The target is a winged helix-turn-helix domain-containing protein from Bacteroidia.

Target sequence: MYKQDIKINSDLIWNLLSDVNALSIEEIEELTGYNEKFIYMALGWLLKENKILLTEKHGILYVESLKSDYSEMYF

Starting nanobody, numbered sequentially along the chain: QVQLQESGGGLVQAGGSLRLTCALSERTANIFAYGWFRQPPGKEREFVASLIASSGYTHYTDSVKGRFTISRDNAENTLYLQMNSLKTEDTAVYYCAAYEKPSGRYGRRIAYWGQGTQVTVSS

Backbone model:
């Protein structure tokens, strides 16, 4: 897998987060058809760009959009 | 509760085209994504295509890219899958799905599924 492919996969995941503020890894797998390894590589790209956080709730790992969180913080 | 009904399946020769239709029982702003999946004979259900409700962004599995198109008619509350250049390996039961926004930030996602429509591609 090349750097360009990782970027493209990251763009898809970022678009999924446009309608919702958080998605679990399982939900991303279902909606993209990507295997878990490709998802984590794409998440690394988004983390490097400061676009997401990874949050664990009740044993489930969620990918959260930082853009929506910062918007809610602007009172 | 949203109910989904697929139609448009059938028997078609390789190279042919079909258009699958998925009628949703009600319009709701609570759906964030739509999908088409398929189950080939003797195999597990696999991802075909997805559409993000707000942006219209689409994604396809590699084997159908350039041949299949997912689209939605908001006025008719209908999801479509246009299938061109069909191959025998596209033979499967096709399912549509709609994904409800979580009730909270980390709430459980609810998915609604249709009953499936058979597509058979003969050589």

Every structure and binding effect described here is a computational prediction, not a measurement.

The first design makes three mutations in the nanobody: I52F, R105E and Y106A. In CDR2, I52 packs against the target's N15 and L16. In CDR3, R105 forms salt bridges with target E64 and D69, while Y106 lies against A22, T55, K57, Y62 and E64. The trio leaves the binder's predicted hold on the target looser than that of the starting template. The pose shifts, F52 meets target L16 and L31, and E105 and A106 only graze target H58. Losing the CDR3 contacts probably hurts, although the mutations cannot be judged separately.

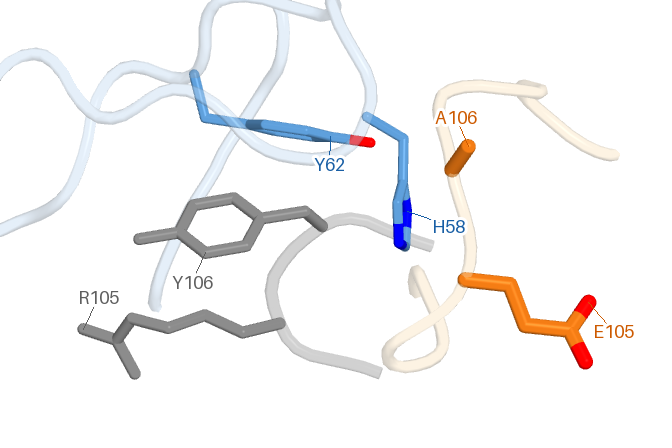
Y106A and R105E, superposed near target H58 and Y62, with old side chains gray, new ones orange and target residues blue. The close-ups each come from a single predicted structure, whose polar contacts are dashed; the description keeps to bonds found in a majority of the models.

Next comes F32V, which shrinks a CDR1 ring resting on the target's D19, V20, L23 and L31. Think of it as a predicted downgrade to binding. No reliable pose emerges, perhaps because valine leaves this largely hydrophobic patch poorly covered.

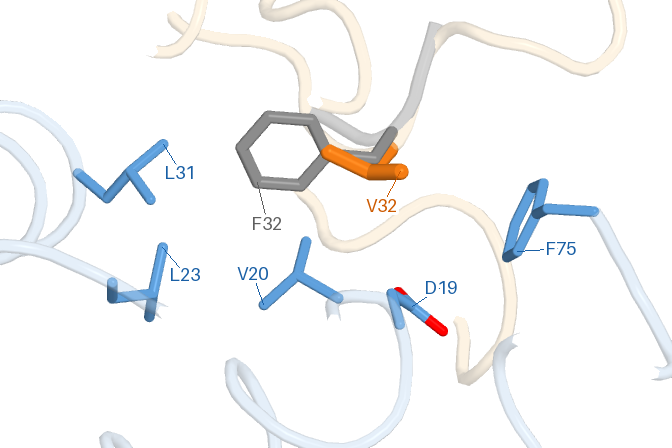
F32V beside target D19, V20, L23 and L31.

Another design combines A33Y, R105T and Y106K. Binder A33 scarcely reaches target L31, while R105 and Y106 both bond to target E64. Under these mutations, predicted binding is about the same, and the template stands. Y33 packs on target L16 and L31 and hydrogen-bonds to the L31 backbone. K106 forms a salt bridge with target E64, but T105 makes little contact. Gains in CDR1 may offset losses in CDR3.

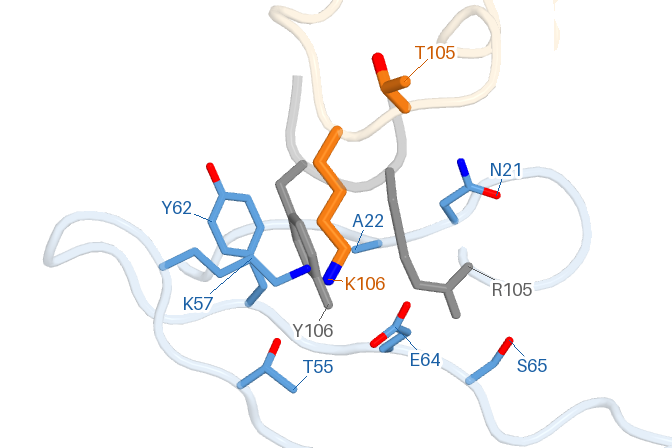
Y106K and R105T near target N21, A22, Y62 and E64.

F32V and A33Y now appear together with K101P, which replaces a CDR3 lysine that brushes the target's D19 and V20. The combination leaves the modelled hold tighter, and it becomes the template. V32 touches target D19 and P101 grazes V20, while Y33 packs on L16 and L31 and hydrogen-bonds to the L16 backbone. Since F32V alone is unfavorable, context matters. The new ring may take over from the old one, though no mutation can be credited individually.

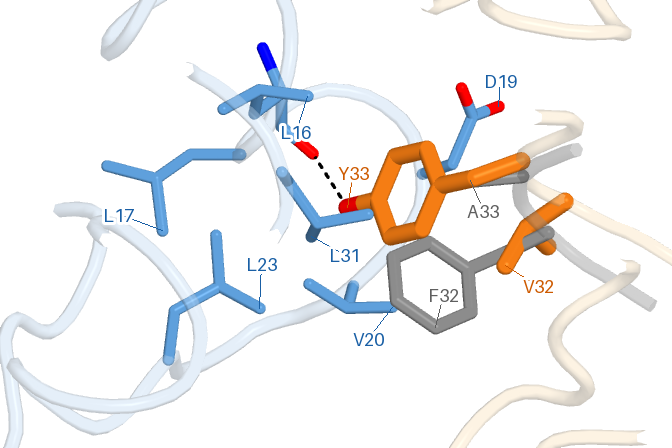
F32V and A33Y among target L16, D19, V20 and L31.

P102G removes a CDR3 proline that only skims the target's V20. It counts as a predicted upgrade to binding and is carried forward. Glycine makes no steady contact itself, but binder R108 gains salt bridges with target E26 and E30 and packs on E27, while Y106 loses a backbone hydrogen bond to target Y62. A more flexible loop plausibly lets the arginine reach this acidic helix.

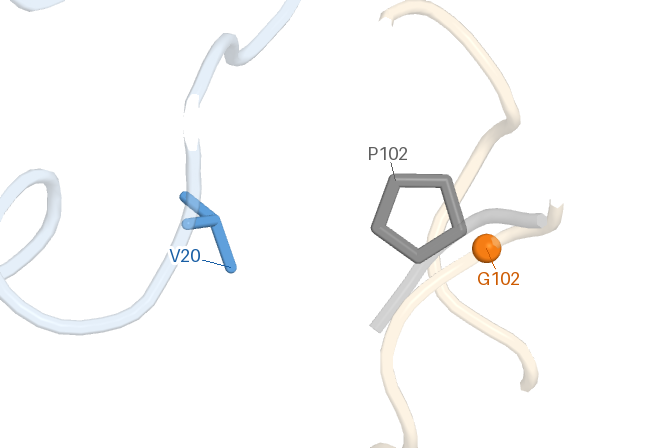
P102G next to target V20.

The following design carries Y33L, I52S and R109M. Y33 and I52 both contact the target's L16, and R109 in CDR3 forms a salt bridge with target E27, bonds to the A22 backbone and packs on V20 and L23. With all three replaced, predicted binding is much worse. L33 keeps the leucine contacts without the hydrogen bond, S52 trades its packing for a bond to target D19, and M109 packs but cannot pair with a charge. Any of these losses could contribute.

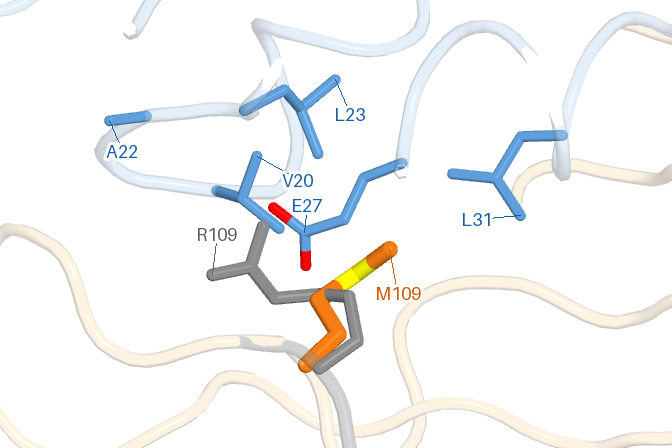
R109M among target V20, A22, L23, E27 and L31.

S50G removes a CDR2 side chain that hydrogen-bonds to the backbone of the target's L31. The mutation leaves the computed grip looser than the template's. G50 has no lasting contact, and binder R109 loses packing on target V20 and E27. Glycine probably gives up the bond while offering nothing in its place.

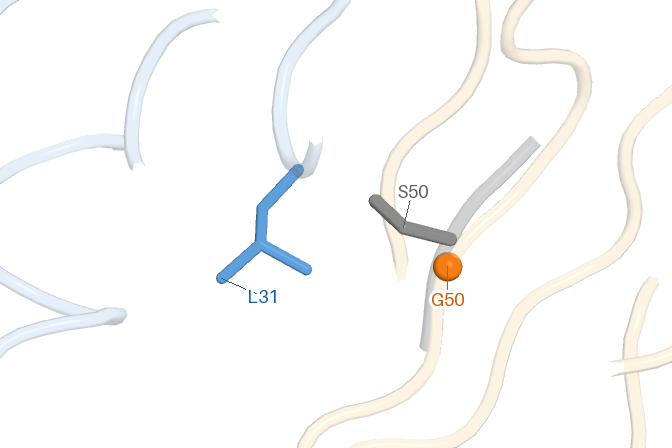
S50G beside target L31.

I52K puts a positive charge where isoleucine packs on the target's N15 and L16. Think of this as a large downgrade to predicted binding. The pose shifts, K52 lies against target D19 without forming a salt bridge, and binder V32, R105 and R109 each lose a contact. The site appears to suit a compact hydrophobic group, despite the acid nearby.

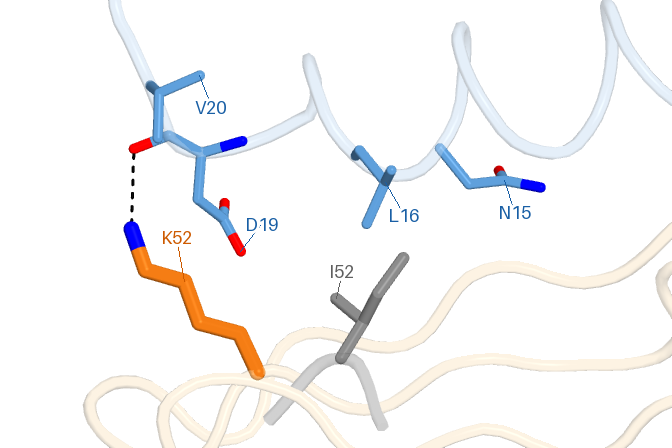
I52K near target N15, L16, D19 and V20.

Y106V replaces the tyrosine that covers the target's A22, K57, Y62 and E64 and hydrogen-bonds to E64. Under Y106V, modelled binding is far worse. The complex has no dependable pose to inspect, but valine is presumably too short to span these strands, and it has no polar tip for the glutamate.

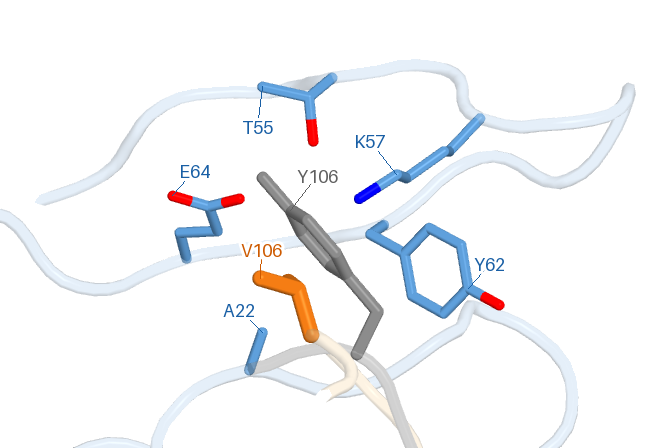
Y106V facing target A22, T55, K57, Y62 and E64.

Y33L returns alongside R105Y and R109W. In the template, Y33 bonds to the target's L16 backbone, R105 pairs with target E64 and D69, and R109 pairs with E27. These mutations leave the predicted hold much looser. All three new residues pack against the target, and Y105 hydrogen-bonds to E64, but the salt bridges of both arginines and the Y33 hydrogen bond disappear. Added bulk seems a poor substitute on this acidic surface, although the blame cannot be divided.

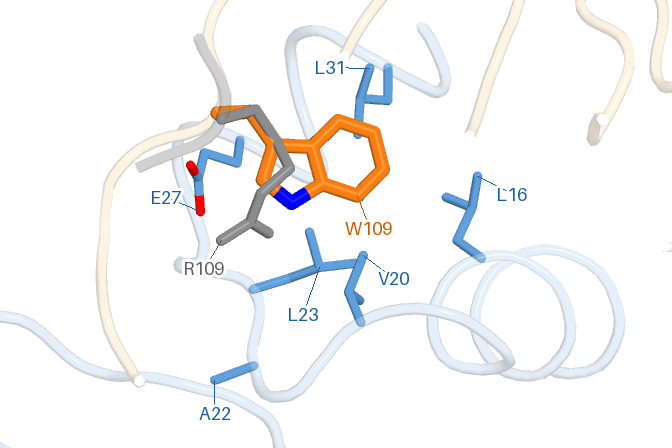
R109W among target V20, A22, L23, E27 and L31.

Y33F deletes only the hydroxyl that bonds to the target's L16 backbone. It amounts to a downgrade in computed binding. F33 still packs on target L16 and L31 and adds V20, so the missing hydrogen bond is the likely cause.

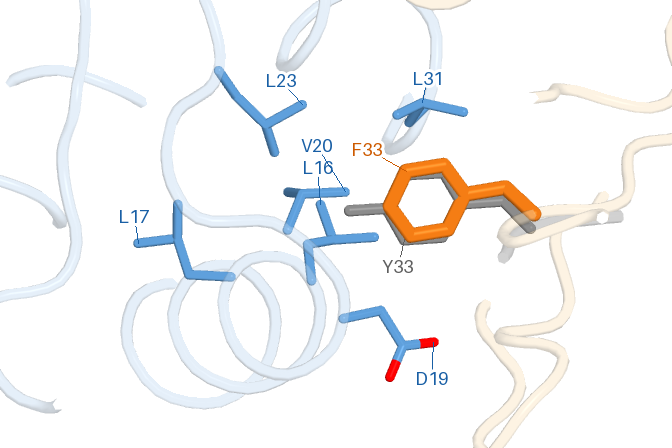
Y33F near target L16, V20 and L31.

Y33G strips away the whole side chain, including the ring that lies on the target's L16 and L31. Under this mutation, predicted binding is much worse. No trustworthy pose is found. With position 32 already reduced to valine, CDR1 may have too little left to cover the leucines.

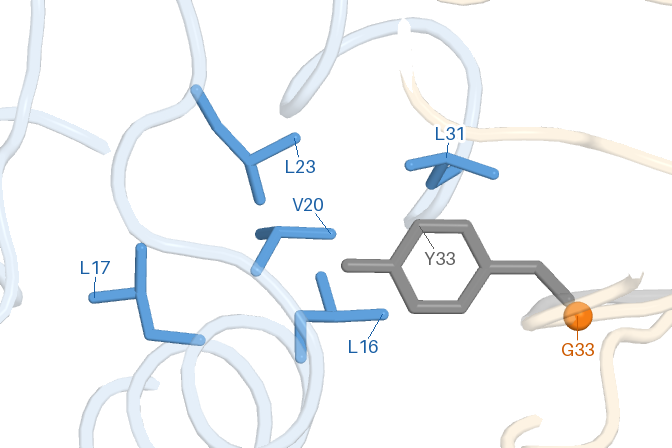
Y33G superposed on the template's pose, near target L16, V20 and L31.

Y33S keeps a hydroxyl but drops the ring that carries it to the target's L16. This leaves the modelled hold far looser. S33 hardly reaches target L31, and binder R105 and R109 lose their packing on target N21 and V20, respectively. Set beside Y33F, the result suggests that the ring does much of the work and that the hydroxyl helps only when held far enough out.

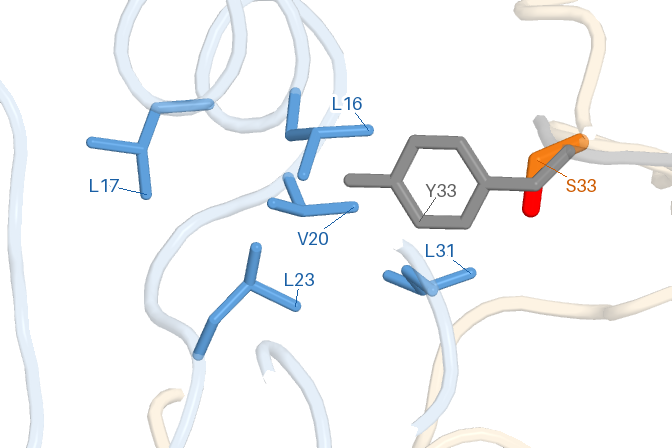
Y33S near target L16, V20 and L31.

Y106G removes the side chain spanning the target's A22, K57, Y62 and E64. Think of it as a major predicted downgrade. The pose shifts and G106 makes just a backbone hydrogen bond to target Y62, while binder R105, R108 and R109 all lose packing. The tyrosine seems to steady the surrounding loop as well as supplying its own contacts.

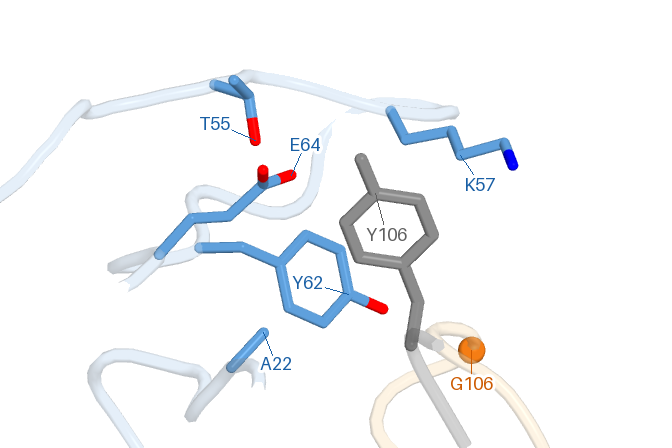
Y106G facing target A22, K57, Y62 and E64.

S50F exchanges the serine bonded to the target's L31 backbone for an aromatic ring. With it, binding is expected to be worse. F50 packs on target L16 and L31, which looks favorable, so the contacts alone do not explain the result. The ring may be too bulky to repay the lost hydrogen bond.

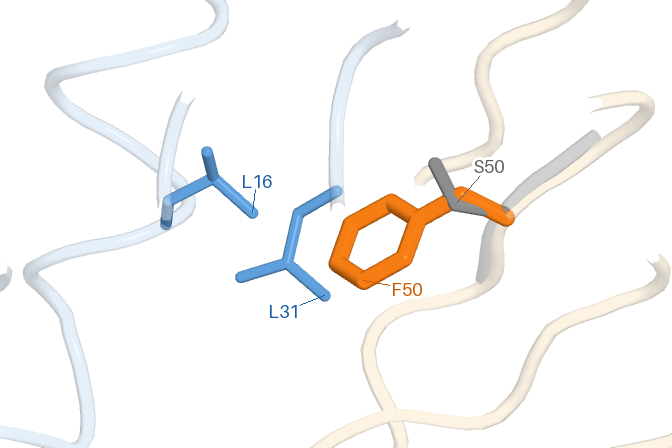
S50F beside target L16 and L31.

S50L replaces the same serine, and its bond to target L31, with a branched aliphatic group. It leaves the predicted hold tighter and enters the template. L50 makes only light contact with the target's L12, L16 and L31, which hardly accounts for the gain. Leucine may fill a hydrophobic space that glycine leaves empty and phenylalanine crowds.

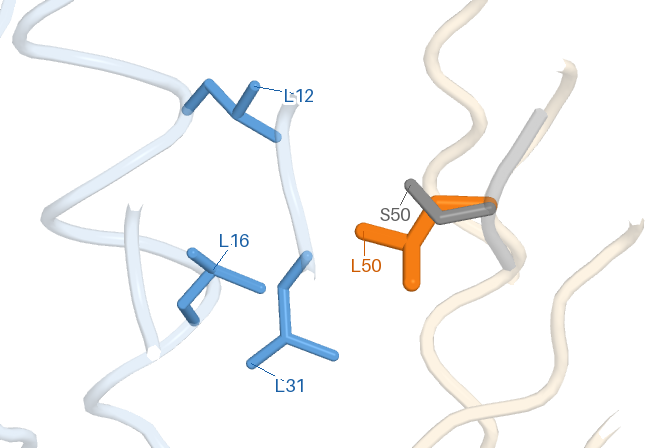
S50L among target L12, L16 and L31.

L50Y enlarges the residue now lightly touching the target's L12, L16 and L31. Consider it a steep downgrade to modelled binding. Y50 packs on target L16 and L31 and restores the bond to the L31 backbone, and CDR3 gains backbone bonds. However, binder Y33 loses its hydrogen bond to target L16, and binder V32 and F37 lose contacts. As with phenylalanine, a ring here may crowd its neighbors.

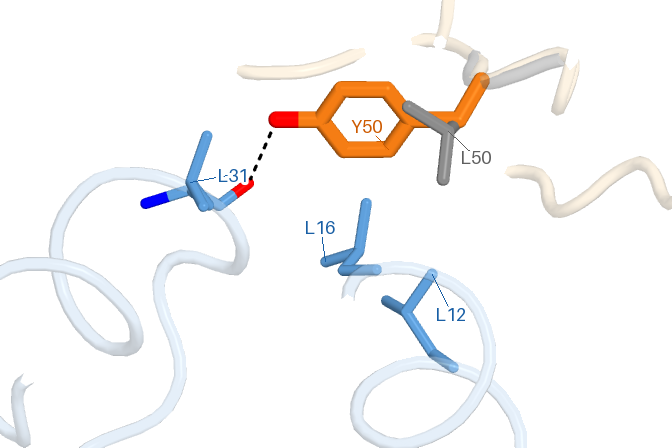
L50Y, superposed near target L12, L16 and L31.

Y57W enlarges a CDR2 aromatic that rests on the target's L12 and N15. Under Y57W, predicted binding is essentially unaffected, and the template keeps its tyrosine. W57 packs on target D11 and N15, and binder S55 gains a hydrogen bond to N15. One set of contacts apparently substitutes for another.

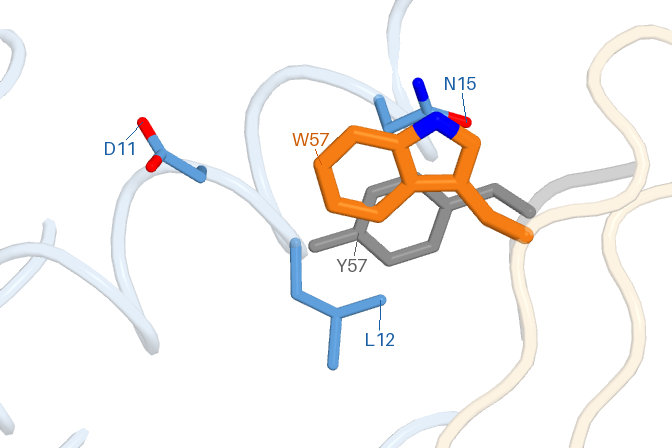
Y57W beside target D11, L12 and N15.

The best design overall carries F32V, A33Y, S50L, K101P and P102G. It is predicted to bind far better than the starting nanobody, and its interface is modelled with confidence.

Final sequence: QVQLQESGGGLVQAGGSLRLTCALSERTANIVYYGWFRQPPGKEREFVALLIASSGYTHYTDSVKGRFTISRDNAENTLYLQMNSLKTEDTAVYYCAAYEPGSGRYGRRIAYWGQGTQVTVSS

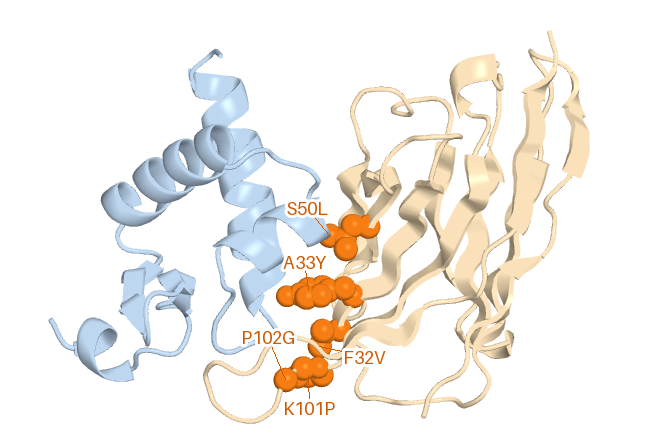
The final complex, with the target pale blue, the binder pale orange and side chains that differ from the start as orange spheres.

The predictions favor a binder that covers the target's hydrophobic patch around L16 and L31 with carefully sized side chains. Binder position 33 does best with tyrosine, whose ring packs on both leucines while its hydroxyl reaches the backbone. Valine at 32 is favored only in the company of Y33 and P101. Position 50 prefers leucine to serine, glycine or a ring, position 52 suits isoleucine, and position 57 accepts tyrosine or tryptophan. Binder F37, F47, H59 and Y99 also contact the target's stretch from E30 to Y34, and S54 bonds to target D19, though none of these is tested by mutation.

In CDR3, the predictions favor positive charges facing the target's acids: R105 toward E64, R108 toward E26 and E30, and R109 toward E27. That evidence is indirect, since R105 and R109 change only in combinations and R108 never does. Glycine at 102 appears to help the loop make these contacts. Position 106 calls for a long side chain that can bond to target E64, with tyrosine the best supported and lysine tolerated in one combination. The choices to avoid are small residues at 33 or 106, lysine at 52, aromatic rings at 50 and, more tentatively, giving up the arginines' charge for extra packing.